The target is a DUF1364 domain-containing protein from Burkholderiaceae, and the sequence shown may be only one domain of it.

Target sequence: MTARISGLGIPKALTYRNKRIRESARDEECLVRLPGICMHGTAATIWSHYRGSAGGKGGALKSDDLCGAYACTACDAAYDGQQPPPAGMTYADVVAAWHEGHIRSIVRLHAKGVI

The site combines helical residues between A92 and H110 with loop residues from four stretches: L14 to R17, Y50 to G55, L61 to C67, and I115. Its character is mixed. A96, I103, I106 and V107 offer nonpolar surface, while E100, R104, R17 and D64 carry charge.

The binder is a 65-residue minibinder with three helices. Helix 1 lies near target residues A96 to R104, helix 2 runs along V107 and H110, and helix 3 faces the target's loops.

Starting design: SEAMASALSGLKKSEVRRAIRIKRRLIRQIEDNSDDEDDDDGDTIQAVIRFLRKTIKLLEKYLNA

In silico complex, binder last:
């Protein structure tokens, strides 16, 4: 019998700071997919963090890794307010697309066993 | 606040149900670990739990619409 089932709860490394989640973006496609902006492919995908109070205290430090999404750098920049939304979309539409990407990303992370 | 509900229109209901189960499990695991530790970073942990719960509520609203 060689099955190793930890079965027990998630290790503490799967809480709000999780290097495995951030590194898992290599070779993933963008799941936010803003039209006209998305770079597509896997070369530029990063773990994009939620921009809100739940994402931690201001800026890049201590952003919560459970509150994120696989996004290419272009979709991330639009969500971060670094560039305007795609033509025909408001910023609220960009936020909605990001959250859709977040849902897809959580399912993907679980399917890969990262969480 | 209702923008997240409209975004969910692009997801299959099976994906939504799966995401809810995953998020509930994560909350449970976070709460169990927090109860076992003297954790002064409670604000950050609670913010994560609030995010998970808030998004679960929106997903449930989508399923019931």
């Amino acid at each position: 019998m060689t099955a190793r089932i930890s079965g027990l709860g998630i290790p503490k490394a799967l809480t709000y700071r999780n290097k495995r989640i951030r590194e898992s973006a290599r070779d993933e496609e963008c799941l936010v997919r803003l039209p006209g902006i998305c770079m597509h492919g896997t070369a530029a995908t990063i773990w994009s963090h939620y921009r809100g109070s739940a994402g931690g205290k201001g800026g890049a430090l201590k952003s919560d890794d459970l509150c994120g999404a696989y996004a290419c750098t272009a979709c991330d920049a639009a969500y971060d307010g670094q560039q305007p939304p795609p033509a025909g979309m408001t910023y609220a539409d960009v936020v909605a697309a990001w959250h859709e990407g977040h849902i897809r990303s959580i399912v993907r992370l679980h399917a890969k066993g990262v969480i | 606040s209702e923008a997240m509900a409209s975004a969910l229109s692009g997801l299959k209901k099976s994906e939504v149900r799966r995401a809810i189960r995953i998020k509930r499990r994560l909350i449970r695991q976070i709460e169990d670990n927090s109860d076992d530790e003297d954790d002064d970073d409670g604000d950050t942990i609670q913010a994560v739990i609030r995010f998970l719960r808030k998004t679960i509520k929106l997903l449930e609203k989508y399923l019931n619409a």

Each design below is compared with the baseline, meaning the best design up to that point. Structures and outcomes alike are computed by a structure prediction model; no binding was measured.

## F51Q

This substitution is in helix 3 of the binder, where F51 packs against Y50, C67 and H102 of the target. Glutamine is of moderate size but polar, and it has no aromatic ring.

For F51Q, binding to the target is predicted to be far lower, and F51 is retained. The model does not settle on a reliable placement for this design, so no new contacts can be read. A likely reason is that Q51 puts a polar group where F51 offered a nonpolar ring.

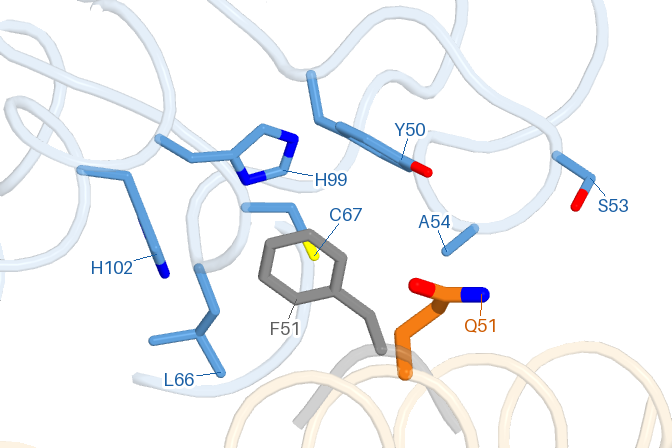
Close-up of F51Q laid onto the earlier design's pose, with the old side chain in gray, the new one in orange and target residues including Y50, C67 and H102 in blue. Here and below, any dashes link polar atoms that lie close in one sampled model; the discussion ignores those that don't recur across predictions.

## N33Q/D39L

Binder residue N33, in helix 2, makes only slight contact with I10 and K12 of the target. D39 is in the loop before helix 3 and has no lasting contact with the target. The first substitution lengthens a polar side chain; the second replaces a charge with a nonpolar group.

Binding after N33Q/D39L is predicted to be stronger, and both substitutions enter the baseline. Q33 now hydrogen-bonds to target T15, while L39 still touches nothing consistently. The longer amide side chain may help by reaching T15, but the two changes were not separated, so the gain belongs to the pair.

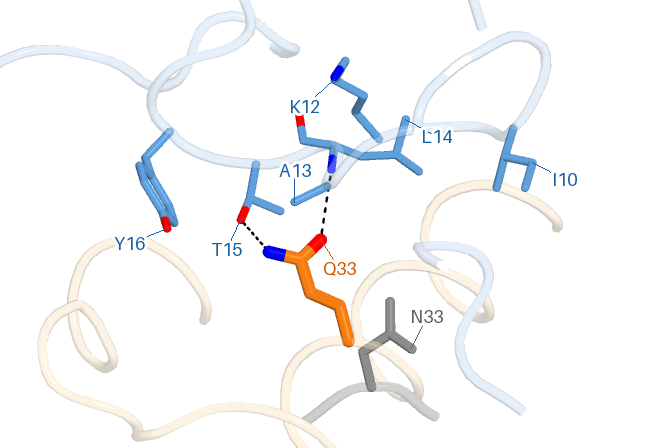
Close-up of N33Q beside target residues K12, L14, T15 and Y16.

## S6K/V48T

S6, in helix 1 of the binder, has no steady contact with the target. V48, in helix 3, packs against target L66 and C67. Threonine is close to valine in size but adds a hydroxyl group.

The modeled complex suggests that S6K/V48T, versus the baseline, tightens binding to the target, and the new baseline carries both. T48 keeps the packing on L66 and C67, adds contact with D64, and hydrogen-bonds to the D64 backbone. K6 remains without a steady partner. Elsewhere, binder L8 gains contact with target H99, and Q29 gains a hydrogen bond to T15. The added hydroxyl plausibly contributes, although S6K was not tested apart from it.

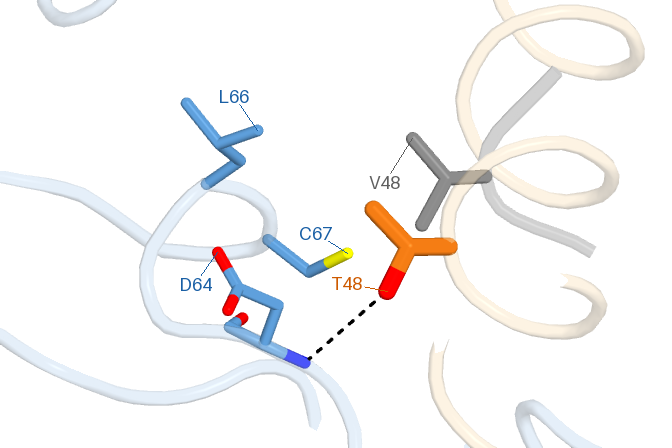
Close-up of V48T with target residues D64, L66 and C67.

## E15R/L59R

Both substitutions introduce arginine. Binder residue E15, in helix 2, lies at the edge of target residues I103, R104 and V107, and L59, in helix 3, packs on I103.

For E15R/L59R, binding to the target is predicted to be far lower, so E15 and L59 remain in the baseline. No dependable pose emerges from which to read contacts. Extra positive charge close to target R104 is a plausible cause, but the design cannot show which arginine does the harm.

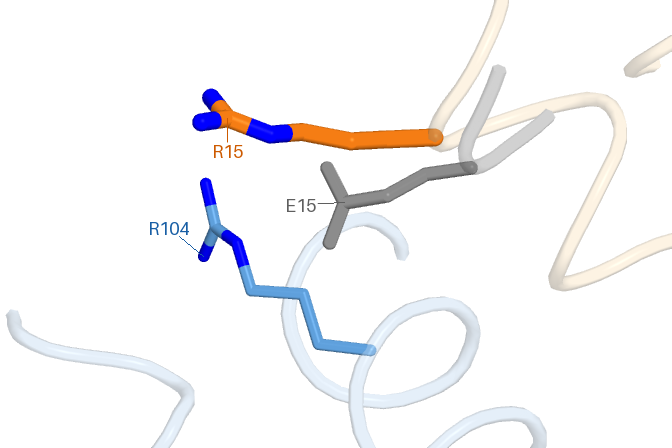
Close-up of E15R laid onto the earlier design's pose, with target residue R104.

## L8W/D43K

In helix 1 of the binder, L8 packs on target H99 and E100. In helix 3, D43 grazes L61. One substitution enlarges a nonpolar side chain, and the other reverses a charge.

Binding after L8W/D43K is predicted to be weaker, and the baseline is unchanged. The binder shifts in the model. W8 keeps E100 but loses H99, and K43 makes only marginal contact with target K57. Contacts from binder Q29 to T15 and from L39 to Y16 also disappear. The bulk of tryptophan may be hard to accommodate, though D43K could equally be responsible.

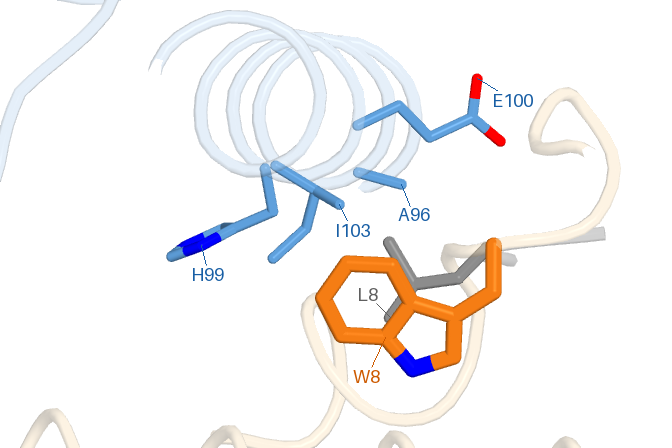
Close-up of L8W with target residues A96, H99, E100 and I103.

## T44E

Binder residue T44, near the start of helix 3, packs on target S63. Glutamate is longer and negatively charged.

The modeled complex suggests that T44E, versus the baseline, greatly loosens binding to the target; T44 is kept. The pose moves, and E44 loses S63, only skimming L14 and T15. L8 gives up H99 and E100, and Q29 loses its packing on T15, while A7 gains contact with A96. With one substitution made, the effect can be assigned to it. The likely problem is fitting a larger side chain where a small one sat.

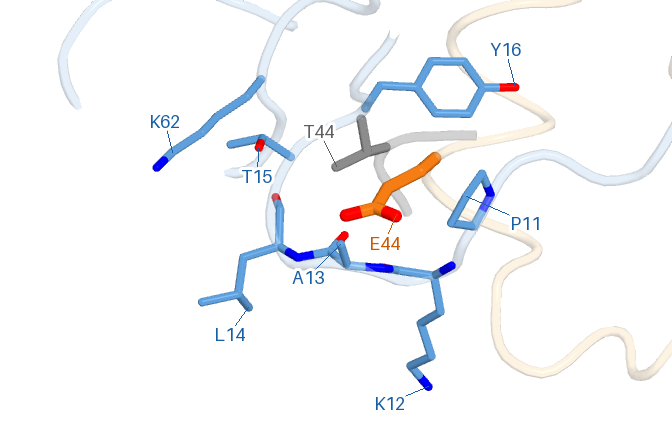
Close-up of T44E with target residues including L14, T15, Y16 and K62.

## L11D/D32S

L11, in the loop between the binder's first two helices, packs on E100, I103 and R104 of the target. D32, in helix 2, has no steady target contact.

For L11D/D32S, binding to the target is predicted to be far lower, and neither substitution is carried forward. The pose shifts, and D11 no longer touches the target. Binder residues L8 and G10 also lose their contacts with the helix around E100, though T48 gains a hydrogen bond to D64. Replacing a nonpolar side chain with a negative charge near E100 probably disfavors this contact, with the caveat that D32S came along.

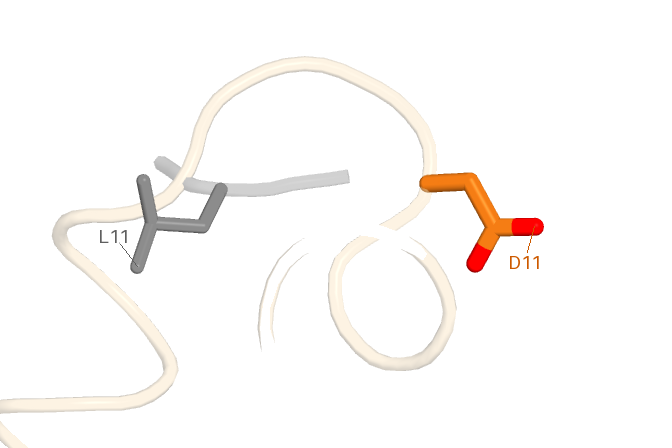
Close-up of L11D, with the old binder laid onto the new pose and no target residue near enough to be drawn.

## A19S/I22V

Both positions are in helix 2 of the binder. A19 has marginal contact with target I103 and V107, whereas I22 packs on I106, V107 and H110.

Binding after A19S/I22V is predicted to be far weaker, and the baseline keeps A19 and I22. The model gives no trustworthy arrangement of the interface. Valine is smaller than isoleucine and may fill the nonpolar contact less well, but the design does not separate this from the effect of S19.

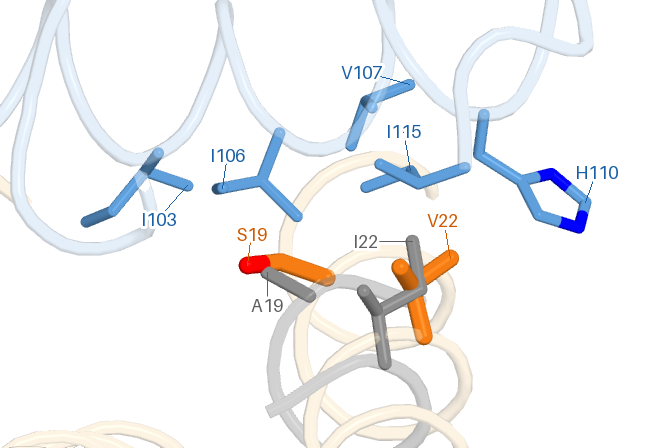
Close-up of I22V and A19S with target residues I103, I106, V107, H110 and I115.

## L11I

This substitution returns to the binder's loop residue L11 and its contacts with target E100, I103 and R104. Isoleucine is equally nonpolar and similar in size, but branches differently.

The modeled complex suggests that L11I, versus the baseline, loosens binding to the target, so L11 stays. I11 still packs on E100 and I103 but loses R104. The backbone hydrogen bond from G10 to E100 goes, as do L8's contacts. K6 gains a salt bridge with D93, and A7 gains contact with A96. Since polarity is unchanged, side-chain shape is the likelier reason.

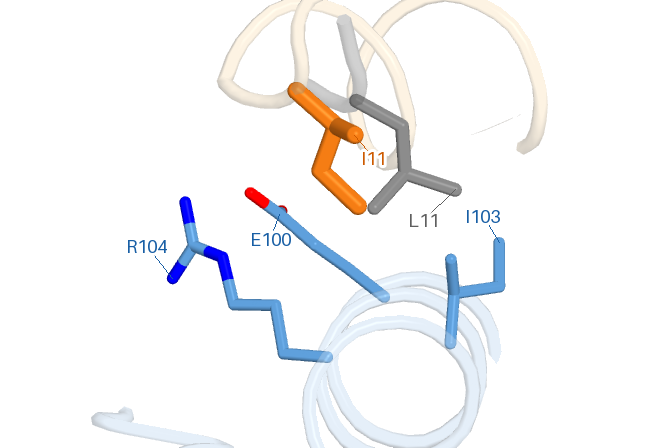
Close-up of L11I with target residues E100, I103 and R104.

## L26M

L26 is in the middle of the binder's helix 2 and packs on target L66 and I115. Methionine is also nonpolar, but longer and more flexible.

For L26M, binding to the target is predicted to be far lower, and L26 is retained. The interface cannot be placed with confidence, so the contacts do not explain the size of the drop. A poorer fit of the flexible side chain is one possibility.

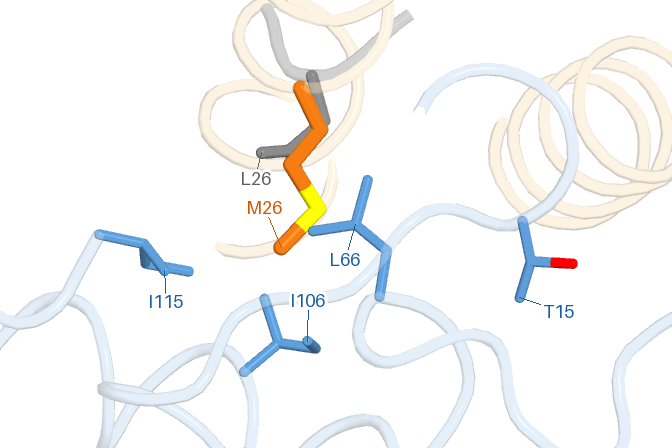
Close-up of L26M with target residues T15, L66, I106 and I115.

## L8R/T44F

L8 packs on target H99 and E100 from the binder's helix 1, and T44 packs on S63 from helix 3. Here the first becomes charged and the second becomes a large aromatic.

Binding after L8R/T44F is predicted to be far weaker, and the baseline stands. The binder shifts, R8 has no steady contact, and F44 only brushes T15, L61, K62 and D64. In helix 2, I22 loses V107, L26 loses I115, and Q29 loses its hydrogen bond to T15. The size of F44 may be a poor match for this spot, but L8R could also contribute.

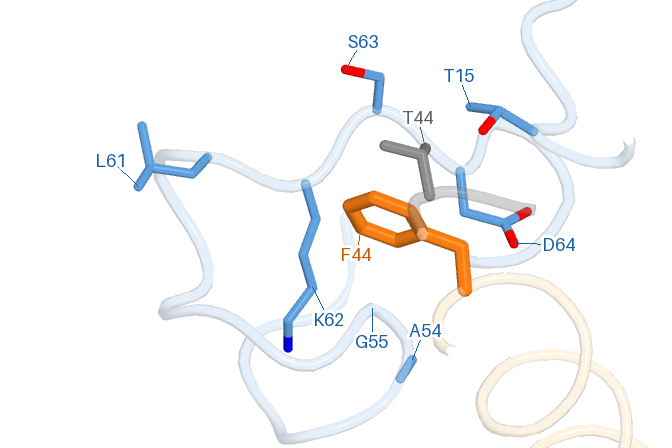
Close-up of T44F with target residues including T15, L61, K62, S63 and D64.

## M4V/E37Y

M4, in helix 1 of the binder, packs on target A96 and H99. E37, in the loop after helix 2, packs on R4.

The modeled complex suggests that M4V/E37Y, versus the baseline, loosens binding to the target; M4 and E37 are kept. V4 holds H99 but loses A96, and Y37 moves from R4 to P11. The pose shifts, and both Q29 and I30 lose contact with T15. Valine's shorter reach could account for the lost A96 contact, though not necessarily for the whole result.

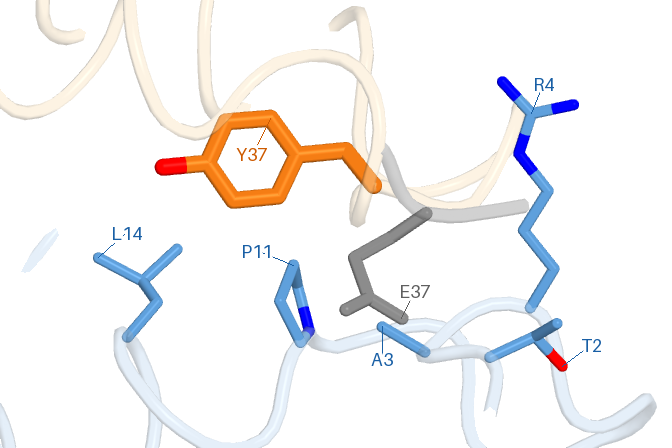
Close-up of E37Y with target residues T2, A3, R4, P11 and L14.

## R18V/E37D

R18, in the binder's helix 2, packs on target V107, and loop residue E37 packs on R4. These substitutions remove a positive charge and shorten an acidic side chain.

For R18V/E37D, binding to the target is predicted to be lower, and the baseline does not change. V18 still packs on V107, but D37 touches nothing steadily. I22 loses V107 and Q29 loses T15, while R25 gains a hydrogen bond to the I115 backbone. Aspartate may simply be too short to keep the R4 contact; the share due to R18V is unknown.

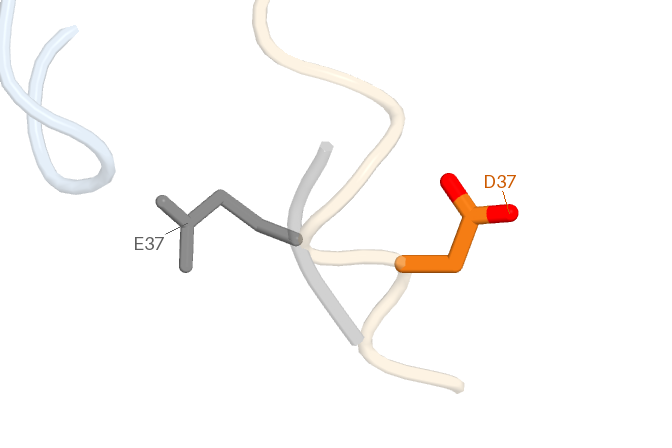
Close-up of E37D, with the old binder laid onto the new pose and no target residue near enough to be drawn.

## D41E/T44E

Binder residue D41, in the loop before helix 3, hydrogen-bonds to target Y16 and forms a salt bridge with R17. T44 packs on S63.

Binding after D41E/T44E is predicted to be far weaker, and D41 and T44 remain. E41 loses both partners despite keeping the same charge, and E44 makes only faint contact with L61 and K62. The pose moves, costing L8 and G10 their contacts with the target. T44E alone already gives a large predicted loss, so it may suffice here, and D41E cannot be judged separately.

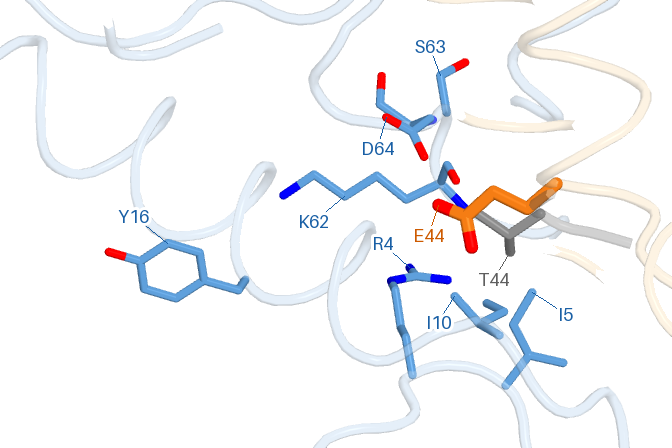
Close-up of T44E in the D41E/T44E design, with target residues including Y16, K62, S63 and D64.

## A19L/F51Y

A19, in helix 2 of the binder, sits lightly against target I103 and V107. F51 packs on Y50, C67 and H102. Leucine adds bulk, while tyrosine keeps the ring and adds a hydroxyl.

The modeled complex suggests that A19L/F51Y, versus the baseline, greatly loosens binding to the target, and neither is adopted. There is no reliable pose to interpret. Added bulk at A19 or a polar group at F51 could each be the cause.

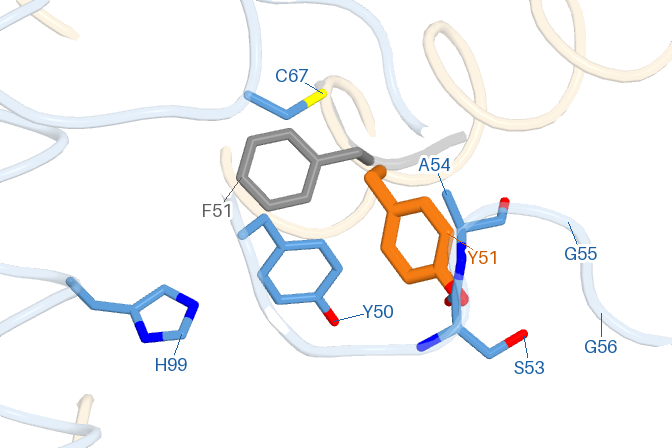
Close-up of F51Y laid onto the earlier design's pose, with target residues including Y50, C67 and H99.

## G10N

G10 is at the end of the binder's helix 1, where its backbone hydrogen-bonds to target E100. Asparagine adds a short polar side chain.

For G10N, binding to the target is predicted to be higher, and N10 joins the baseline. N10 hydrogen-bonds to E100 and packs on it, and its backbone hydrogen-bonds to R104. E15 gains a salt bridge with R104 and A7 gains contact with A96, while L8 loses H99 and E100. The new polar side chain beside E100 is the likely source of the gain.

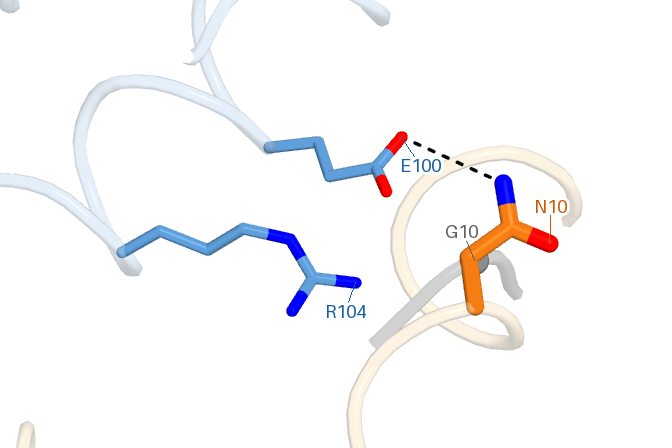
Close-up of G10N with target residues E100 and R104.

## Final design

The best design carries S6K, G10N, N33Q, D39L and V48T, and its predicted binding is far stronger than that of the starting design.

Final sequence: SEAMAKALSNLKKSEVRRAIRIKRRLIRQIEDQSDDEDLDDGDTIQATIRFLRKTIKLLEKYLNA

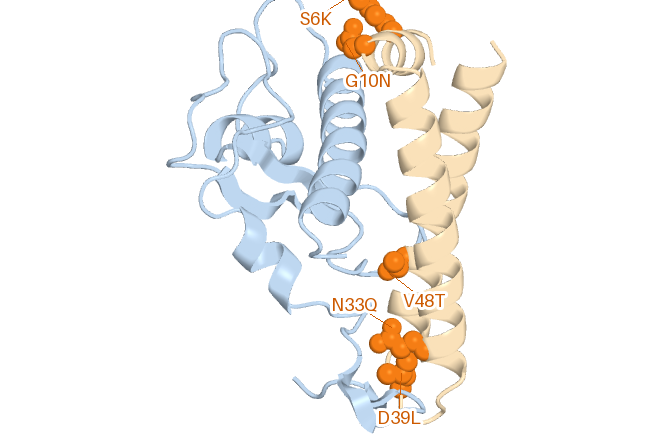
The whole final complex, with the target in pale blue, the binder in pale orange and the side chains that differ from the start as orange spheres.

## What this target wants from a binder

The predictions favor a nonpolar core with polar contacts around it. F51 should stay phenylalanine against Y50, C67 and H102: glutamine alone is costly, and tyrosine fares badly alongside A19L. L11 and L26 favor leucine, since even isoleucine and methionine, respectively, lower predicted binding. I22 appears to need its full size against I106, V107 and H110, though I22V was tried only with A19S.

Around that core, N10 suits E100, and T48 pairs packing on L66 and C67 with a hydrogen bond to the D64 backbone. E15 and D41 offer negative charge to R104 and R17, and are best left as they are. T44 should stay small, because glutamate alone is strongly unfavorable and phenylalanine also accompanies a large loss. Q33 is worth keeping as part of a favorable pair, but its hydrogen bond to T15 is absent from the final interface, where Q29 makes one instead.

The main things to avoid are a negative charge at L11, polar groups at F51, larger side chains at T44 and added positive charge near R104. L8 is less clear-cut: its substitutions accompany losses, yet the final design does without its contacts.